The surface this binder covers is a mostly helical patch on a bacterial type I restriction modification DNA specificity domain-containing protein. It mixes aromatic and aliphatic side chains with serines, a few charged residues and some loop prolines.

Target sequence: MAFETLYSKAGEGGTPTTSNTEFYDNGSIPFIKIDDLSNKYLSANKDYITELGLKKSSAWLIPTHSIIYSNGATIGAISINKYPVCTKQGILGIVPNTNIDVEFLYYFMQSSYFQKEVERVVTEGTMKTAYLKDINHIKCPIPDLDRQKEISHLLSVLSLKEDVERQLLQKYQIQKQYLLRKMFI

Starting binder sequence: MKKYTRKEKEKAIKYIIKTKDEKLGNASKELIKALDNFLKNNPDVFDLFYELALDKLGLKEEDVDKYLN

Structure prediction before any mutation:
Amino acid sequence: MAFETLYSKAGEGGTPTTSNTEFYDNGSIPFIKIDDLSNKYLSANKDYITELGLKKSSAWLIPTHSIIYSNGATIGAISINKYPVCTKQGILGIVPNTNIDVEFLYYFMQSSYFQKEVERVVTEGTMKTAYLKDINHIKCPIPDLDRQKEISHLLSVLSLKEDVERQLLQKYQIQKQYLLRKMFI
Amino acid sequence: MKKYTRKEKEKAIKYIIKTKDEKLGNASKELIKALDNFLKNNPDVFDLFYELALDKLGLKEEDVDKYLN
Repeated sequence: MAFETLYSKAGEGGTPTTSNTEFYDNGSIPFIKIDDLSNKYLSANKDYITELGLKKSSAWLIPTHSIIYSNGATIGAISINKYPVCTKQGILGIVPNTNIDVEFLYYFMQSSYFQKEVERVVTEGTMKTAYLKDINHIKCPIPDLDRQKEISHLLSVLSLKEDVERQLLQKYQIQKQYLLRKMFI
Repeated sequence: MKKYTRKEKEKAIKYIIKTKDEKLGNASKELIKALDNFLKNNPDVFDLFYELALDKLGLKEEDVDKYLN
């Protein structure tokens, strides 16, 4: 299936004119930047825009349970939103179709296969960009929804074990550095 | 360059799960059981799952030899 068949709506966001404080002050609409795309699910918001900022820009409100994907600067940074959000330019919102599990799509878009296909369509310039029009043609071997859900469940359980092991290793390395410092000071 | 059989890939994934989780208790046994049930019921999608699982673990196919003995 081509990537464009997996979603009902997709597109980059937009940044309201930054010098106009009416687009930002007291804003209640989450505004997502690259640094927000570190977790599987978006966490607490740092930035907001107003409804006027939304109306007067290329920004659009991405519905809950969509893919938020960086197609510029740091190509491939990806999260899922739990509430409606807007994004800056260079960050795609991708609203999956009802036959597409958003968590499966999240894992699939991080695969070596998908990353390699995205790299093949990167446009060189001042900043590397993978445009949606080119991403849309990527062939995606997507199973039926039930299999998508089973695969995403297994991958989620596997990721949880990796995260726990990583946290334990970090704690050990911090404790080791603390002990070594005490021994040599 | 080496291609692995489905049984070899299955063995490697289960061994990696077992080894990584020995310090964390019984969670590896439940994950292996869930994997066995999935593979029994969905043999056609194993290669897709295998690729996604290796990517999530940060492993390349060349690393798999370590787990096949």

Every structure and outcome here is predicted by computer, and none has been measured. The binder is a helical miniprotein of 69 residues, so residues numbered above 100 belong to the target. Each variant is built from the best design so far, called the reference, and compared with it.

What happens when Lys56, on the binder's third helix, changes to Arg? The starting design has no reliable pose, so the lysine has no known partners. The variant ranks better and becomes the reference. Arg56 lies against the target's Tyr107 and Leu155, where its long stem and flat charged tip may help settle the binder.

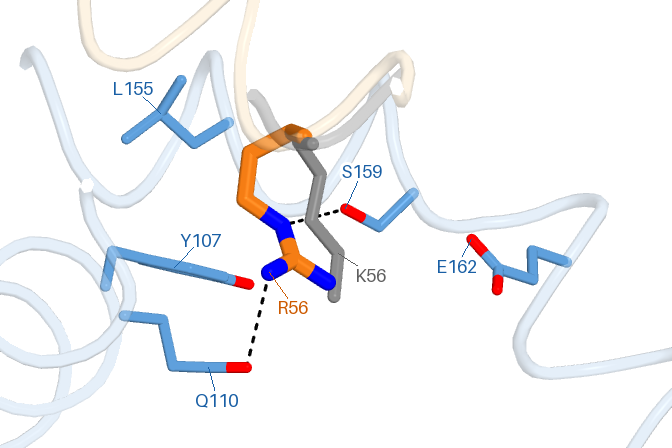
Lys56 to Arg near Tyr107 and Leu155, with the old side chain gray, the new one orange and target residues blue. Each close-up shows one of several predicted models, with close polar atoms joined by dashes; a bond that most other predictions lack is treated as absent in the text.

How does the binder take Phe38 to Tyr, Phe49 to Leu and Asp55 to Trp together? Both phenylalanines touch the target's Ile151 and Leu154, and Phe38, on the second helix, also reaches Glu150. Asp55 rests on Ser111 and hydrogen bonds to Ser112. This variant ranks far worse and is dropped. No trustworthy pose remains. A hydroxyl near nonpolar residues, a smaller side chain at 49 or a bulky ring among serines could each be responsible.

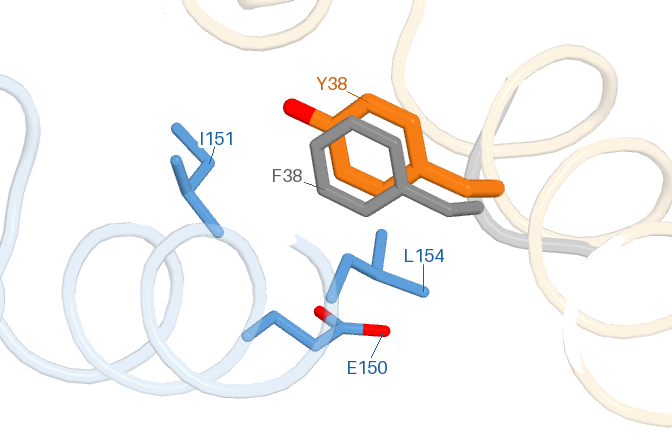
Phe38 to Tyr beside Glu150, Ile151 and Leu154, with the variant laid onto the earlier pose.

What about Leu48 to Gln with Asp55 to Ala? Leu48, on the third helix, sits against the target's Phe104 and Pro143, while Asp55 bonds to Ser112. The ranking is far worse, so the reference stays. The binder again lacks a dependable pose. Glutamine brings a polar amide to an oily spot and alanine cannot make the aspartate's bonds, but the pairing hides which matters more.

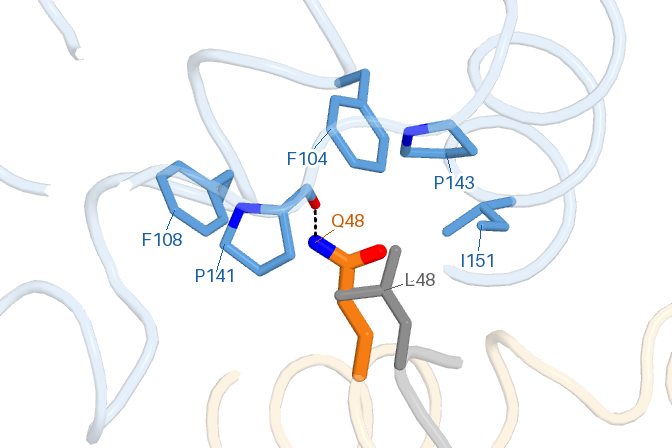
Leu48 to Gln among Phe104, Phe108, Pro141 and Pro143.

Where do Glu51 to Asp, Ala53 to Phe and Arg56 to Lys lead? Glu51 only grazes the target's Tyr113, Ala53 brushes Leu155 and Leu158, and Arg56 contacts Tyr107 and Leu155. The variant ranks about the same and is not kept. In a shifted pose, Asp51 has no lasting partner and Phe53 meets Leu158. Lys56 keeps the arginine's neighbours and hydrogen bonds to Ser159, so lysine can serve here in this setting.

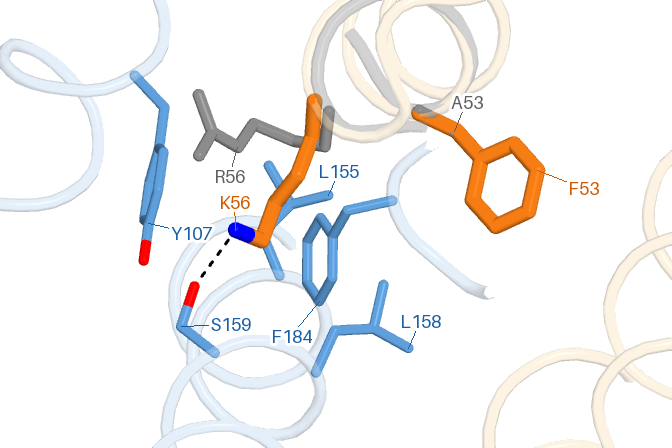
Arg56 to Lys and Ala53 to Phe near Tyr107, Leu155, Leu158 and Ser159, with the old binder laid onto the new pose.

What if Glu51 to Asp comes with Val45 to Leu instead? Val45, on the third helix, scarcely reaches the target's Pro143 and Arg147, and Glu51 skims Tyr113. This pair ranks better and is carried forward. Leu45 now packs against Pro143 and Arg147, while Asp51 makes no regular contact. The binder's Leu31 gains Leu154 and Leu158, though Asp44 loses its salt bridge to Arg147. Leucine's extra reach plausibly closes a gap, but it is not tested alone.

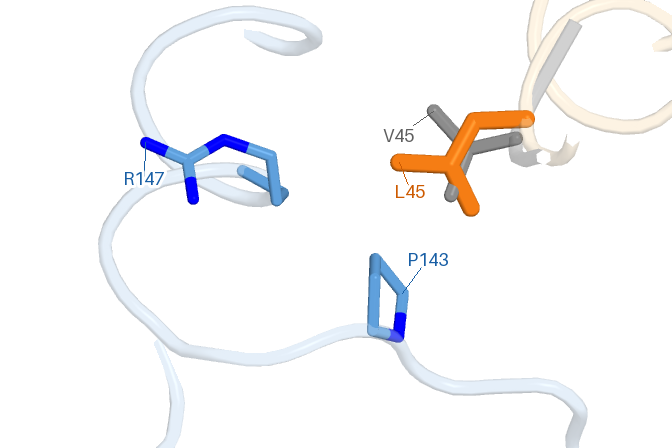
Val45 to Leu next to Pro143 and Arg147.

What follows from Asp55 to Ala with Arg56 to Asn? Asp55 hydrogen bonds to the target's Ser112. Arg56 lies on Tyr107 and Leu155 and by now bonds to Gln110 and Ser159. The ranking hardly moves, and the reference stands. The pose shifts, with Ala55 against Gln110 and Asn56 touching Tyr107 and bonding to the Leu155 backbone. Since alanine is tolerated here, the earlier collapse points more toward Gln48, although the background differs.

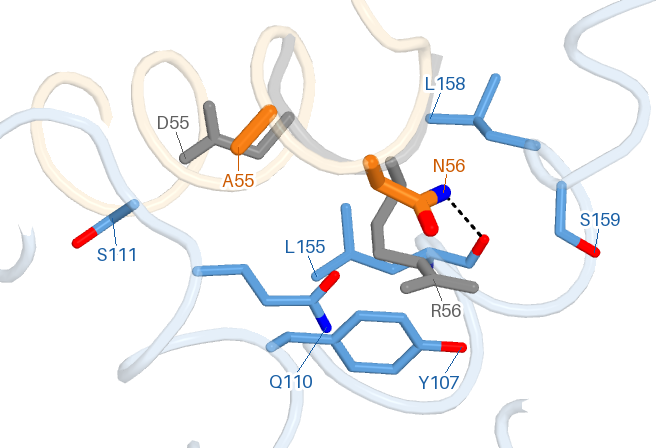
Arg56 to Asn and Asp55 to Ala near Tyr107, Gln110 and Leu155, with the old binder laid onto the new pose.

Does Leu57 to Met make a difference? This third-helix leucine has only a glancing contact with the target's Leu158. The variant ranks worse and is set aside. Met57 just brushes Glu162, the pose moves, and the binder's Leu31 and Leu52 lose Leu154 and Phe108 respectively. The branched leucine may help seat the helix more than its light contact suggests.

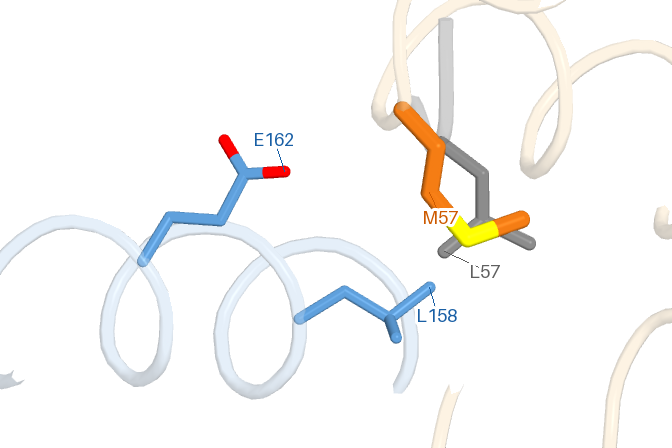
Leu57 to Met near Leu158 and Glu162.

How do Leu52 to Phe and Arg56 to Pro fare? Leu52 nestles among the target's Phe104, Phe108 and Leu155, and Arg56 spans Tyr107, Leu155, Gln110 and Ser159. Together they rank worse, and neither is kept. Phe52 adds Tyr107, Ser111 and Ile151, but Pro56 touches only Leu158, and Asp51 takes over bonding to Ser112 from Asp55. Proline may distort the helix, or the ring may crowd its site. Wider contact at one position does not guarantee a better design.

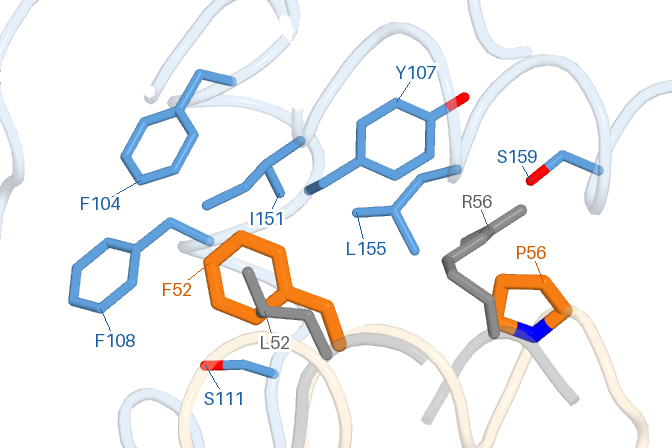
Leu52 to Phe and Arg56 to Pro near Phe104, Tyr107, Phe108 and Leu155.

What comes of Asp21 to Thr, Leu45 to Ser and Leu52 to Tyr? Asp21, on the first helix, is at the fringe of the target's Lys161. Leu45 covers Pro143 and Arg147, and Leu52 meets Phe104, Phe108 and Leu155. The result ranks far worse and is discarded. No pose is predicted with confidence. Putting hydroxyls at two nonpolar packing positions is a likely cause, though no substitution is isolated.

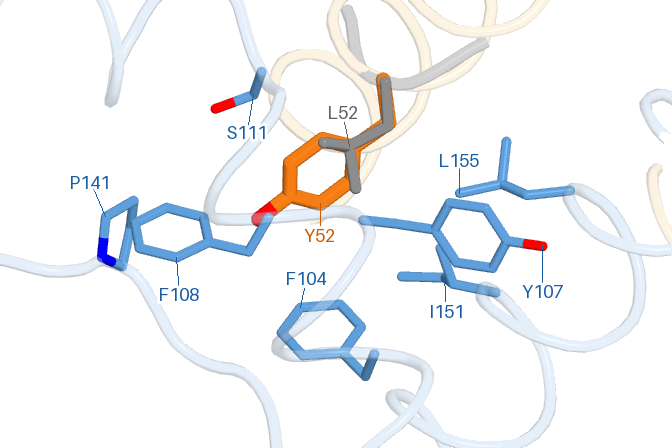
Leu52 to Tyr among Phe104, Tyr107, Phe108 and Leu155.

And Ala27 to Arg with Asp55 to Ser? Ala27, on the second helix, has no regular target partner, while Asp55 touches Ser111 and bonds to the side chain and backbone of Ser112. Ranking better, this variant becomes the reference. Arg27 grazes Val157, and Ser55 keeps the backbone bond. The binder's Leu24 and Leu48 gain Leu158 and Phe108 respectively. Serine may supply the bond without a charge to accommodate, but either substitution could be helping.

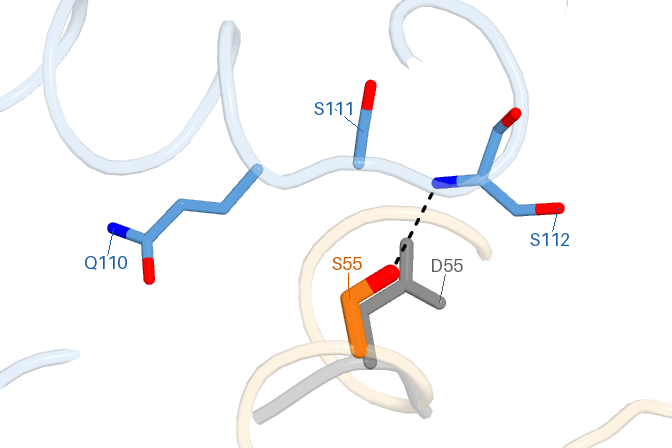
Asp55 to Ser beside Gln110, Ser111 and Ser112.

What do Leu24 to Ile and Leu52 to Met do? Leu24, on the first helix, rests on the target's Leu158, and Leu52 on Phe104, Phe108 and Leu155. The variant ranks better, and both are retained. Ile24 keeps its partner, while Met52 adds Tyr107 and Ile151. Asp51 and Ser55 gain bonds to the backbones of Ser112 and Gln110 respectively. Flexible methionine may fit this hydrophobic cluster more easily than a rigid ring, though it shares the credit with Ile24.

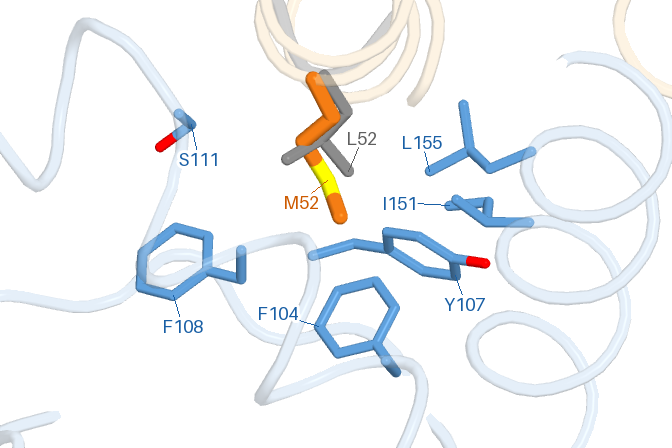
Leu52 to Met among Phe104, Tyr107, Phe108, Ile151 and Leu155.

What is the effect of Arg27 to Glu alone? In the current reference, Arg27 lies against the target's Val157. The reversed charge ranks worse, so arginine stays. Glu27 has no persistent target contact. It may be too short to cover Val157, but the contacts do not show whether charge also matters.

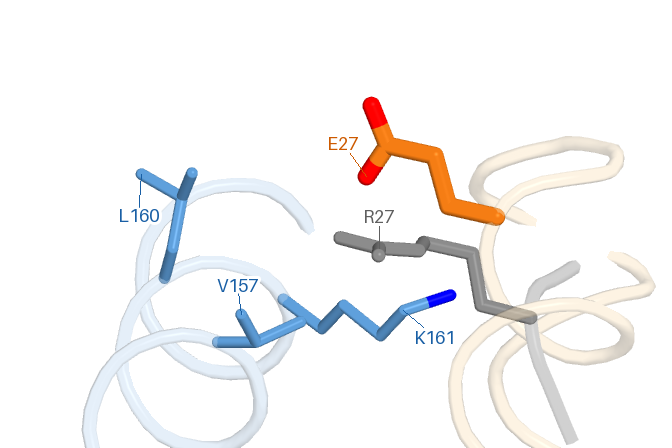
Arg27 to Glu near Val157, Leu160 and Lys161.

How about Leu31 to Val, Leu35 to Ile and Ala53 to Phe? On the second helix, Leu31 contacts the target's Leu154, Val157 and Leu158, and Leu35 skims Leu154. Ala53 lightly touches Leu155 and Leu158. This combination ranks better and is the new reference. Val31 keeps only Val157, while Ile35 settles on Leu154 and Phe53 covers Leu155 and Leu158. Phe53 came with no net gain earlier, so the benefit may lie in how the three share this nonpolar surface.

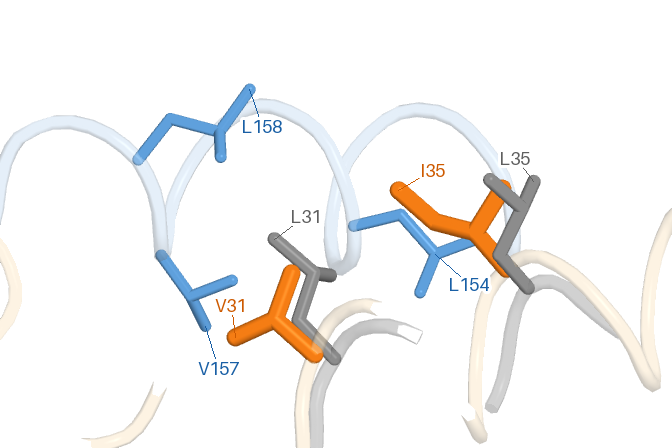
Leu31 to Val and Leu35 to Ile along Leu154, Val157 and Leu158.

Do Lys20 to Tyr and Ile24 to Leu change anything? On the first helix, Lys20 has no stable target contact and Ile24 touches Leu158. The variant ranks level with the reference, which remains in place. Tyr20 reaches Leu160 and Leu24 still meets Leu158. The added contact may be too peripheral to count.

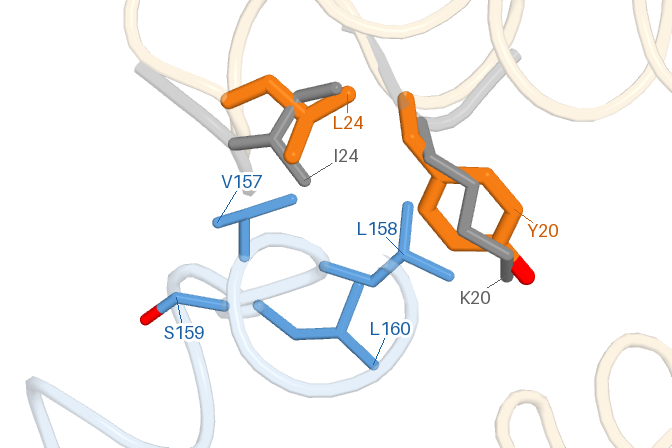
Ile24 to Leu and Lys20 to Tyr near Leu158 and Leu160.

What happens with Asn42 to Ser and Leu45 to Ala? Asn42, in a binder loop, grazes the target's Arg147 and Glu150, while Leu45 lies on Pro143 and Arg147. The pair ranks worse and is left behind. Ser42 hydrogen bonds to Arg147, but Ala45 loses steady contact and the binder's Phe49 loses Leu155. The new bond probably cannot repay the lost packing, consistent with the other variants at 45.

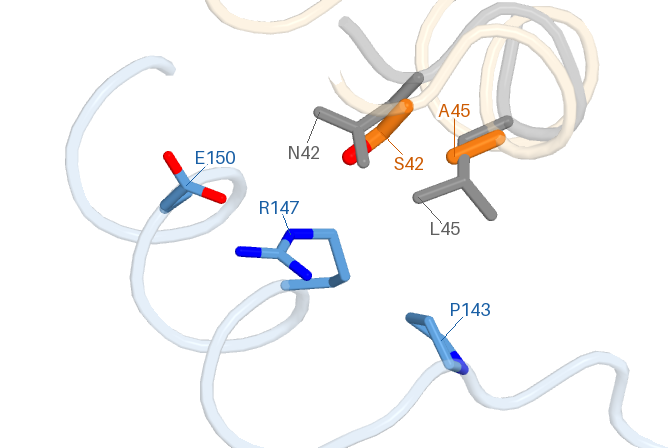
Asn42 to Ser and Leu45 to Ala near Pro143, Arg147 and Glu150.

What if Ile24 to Leu is paired with Lys23 to Tyr? Lys23, on the first helix, brushes the target's Leu160 and Lys161, and Ile24 rests on Leu158. The ranking is essentially unchanged, so the reference holds. Tyr23 lies against Lys161, and Leu24 keeps Leu158. Position 24 seems to accept either isomer, which hints that Met52 drove their earlier shared gain.

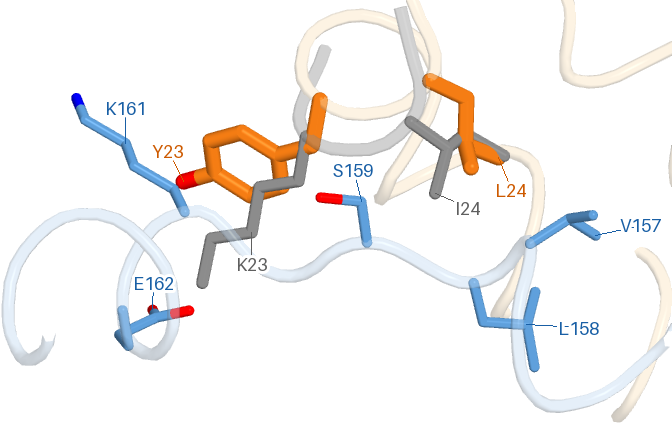
Lys23 to Tyr and Ile24 to Leu near Leu158 and Lys161.

The best design overall carries Ile24, Arg27, Val31, Ile35, Leu45, Asp51, Met52, Phe53, Ser55 and Arg56. It ranks far better than the start and has a confidently predicted interface.

Final binder sequence: MKKYTRKEKEKAIKYIIKTKDEKIGNRSKEVIKAIDNFLKNNPDLFDLFYDMFLSRLGLKEEDVDKYLN

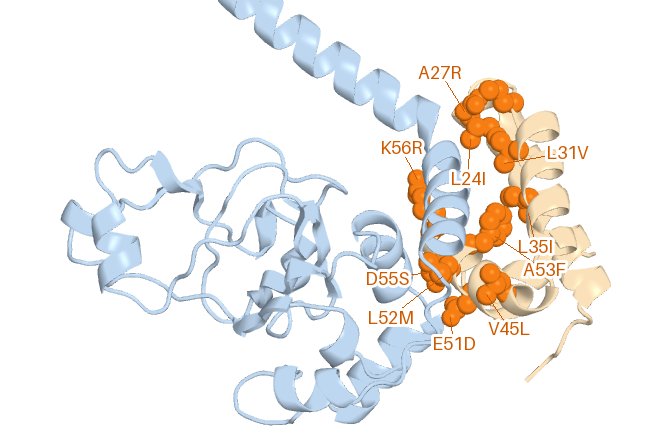
The final complex, with the target pale blue, the binder pale orange and side chains that differ from the start as orange spheres.

For this target, the predictions favor a hydrophobic face led by the binder's third helix. Met52 fits among the target's Phe104, Tyr107, Phe108, Ile151 and Leu155, and leucines at 45 and 48 cover Pro143. Phe38, Phe49 and Phe53, with aliphatic side chains at 24, 31, 35 and 57, line the target helix from Ile151 to Leu158. At the polar edge, Asp51 and Ser55 bond to the target backbone around Ser112. Arg56 combines packing on Tyr107 with hydrogen bonding, though lysine and asparagine are tolerated in some combinations.

On their own, Glu27 and Met57 rank worse than arginine and leucine. With less certainty, because they come in combinations, the predictions also disfavor small residues at 45, a polar residue at 48, aromatic rings at 52, tryptophan at 55, proline at 56 and changes to Phe38 and Phe49. Tyrosines at 20 or 23 add contact with no predicted gain.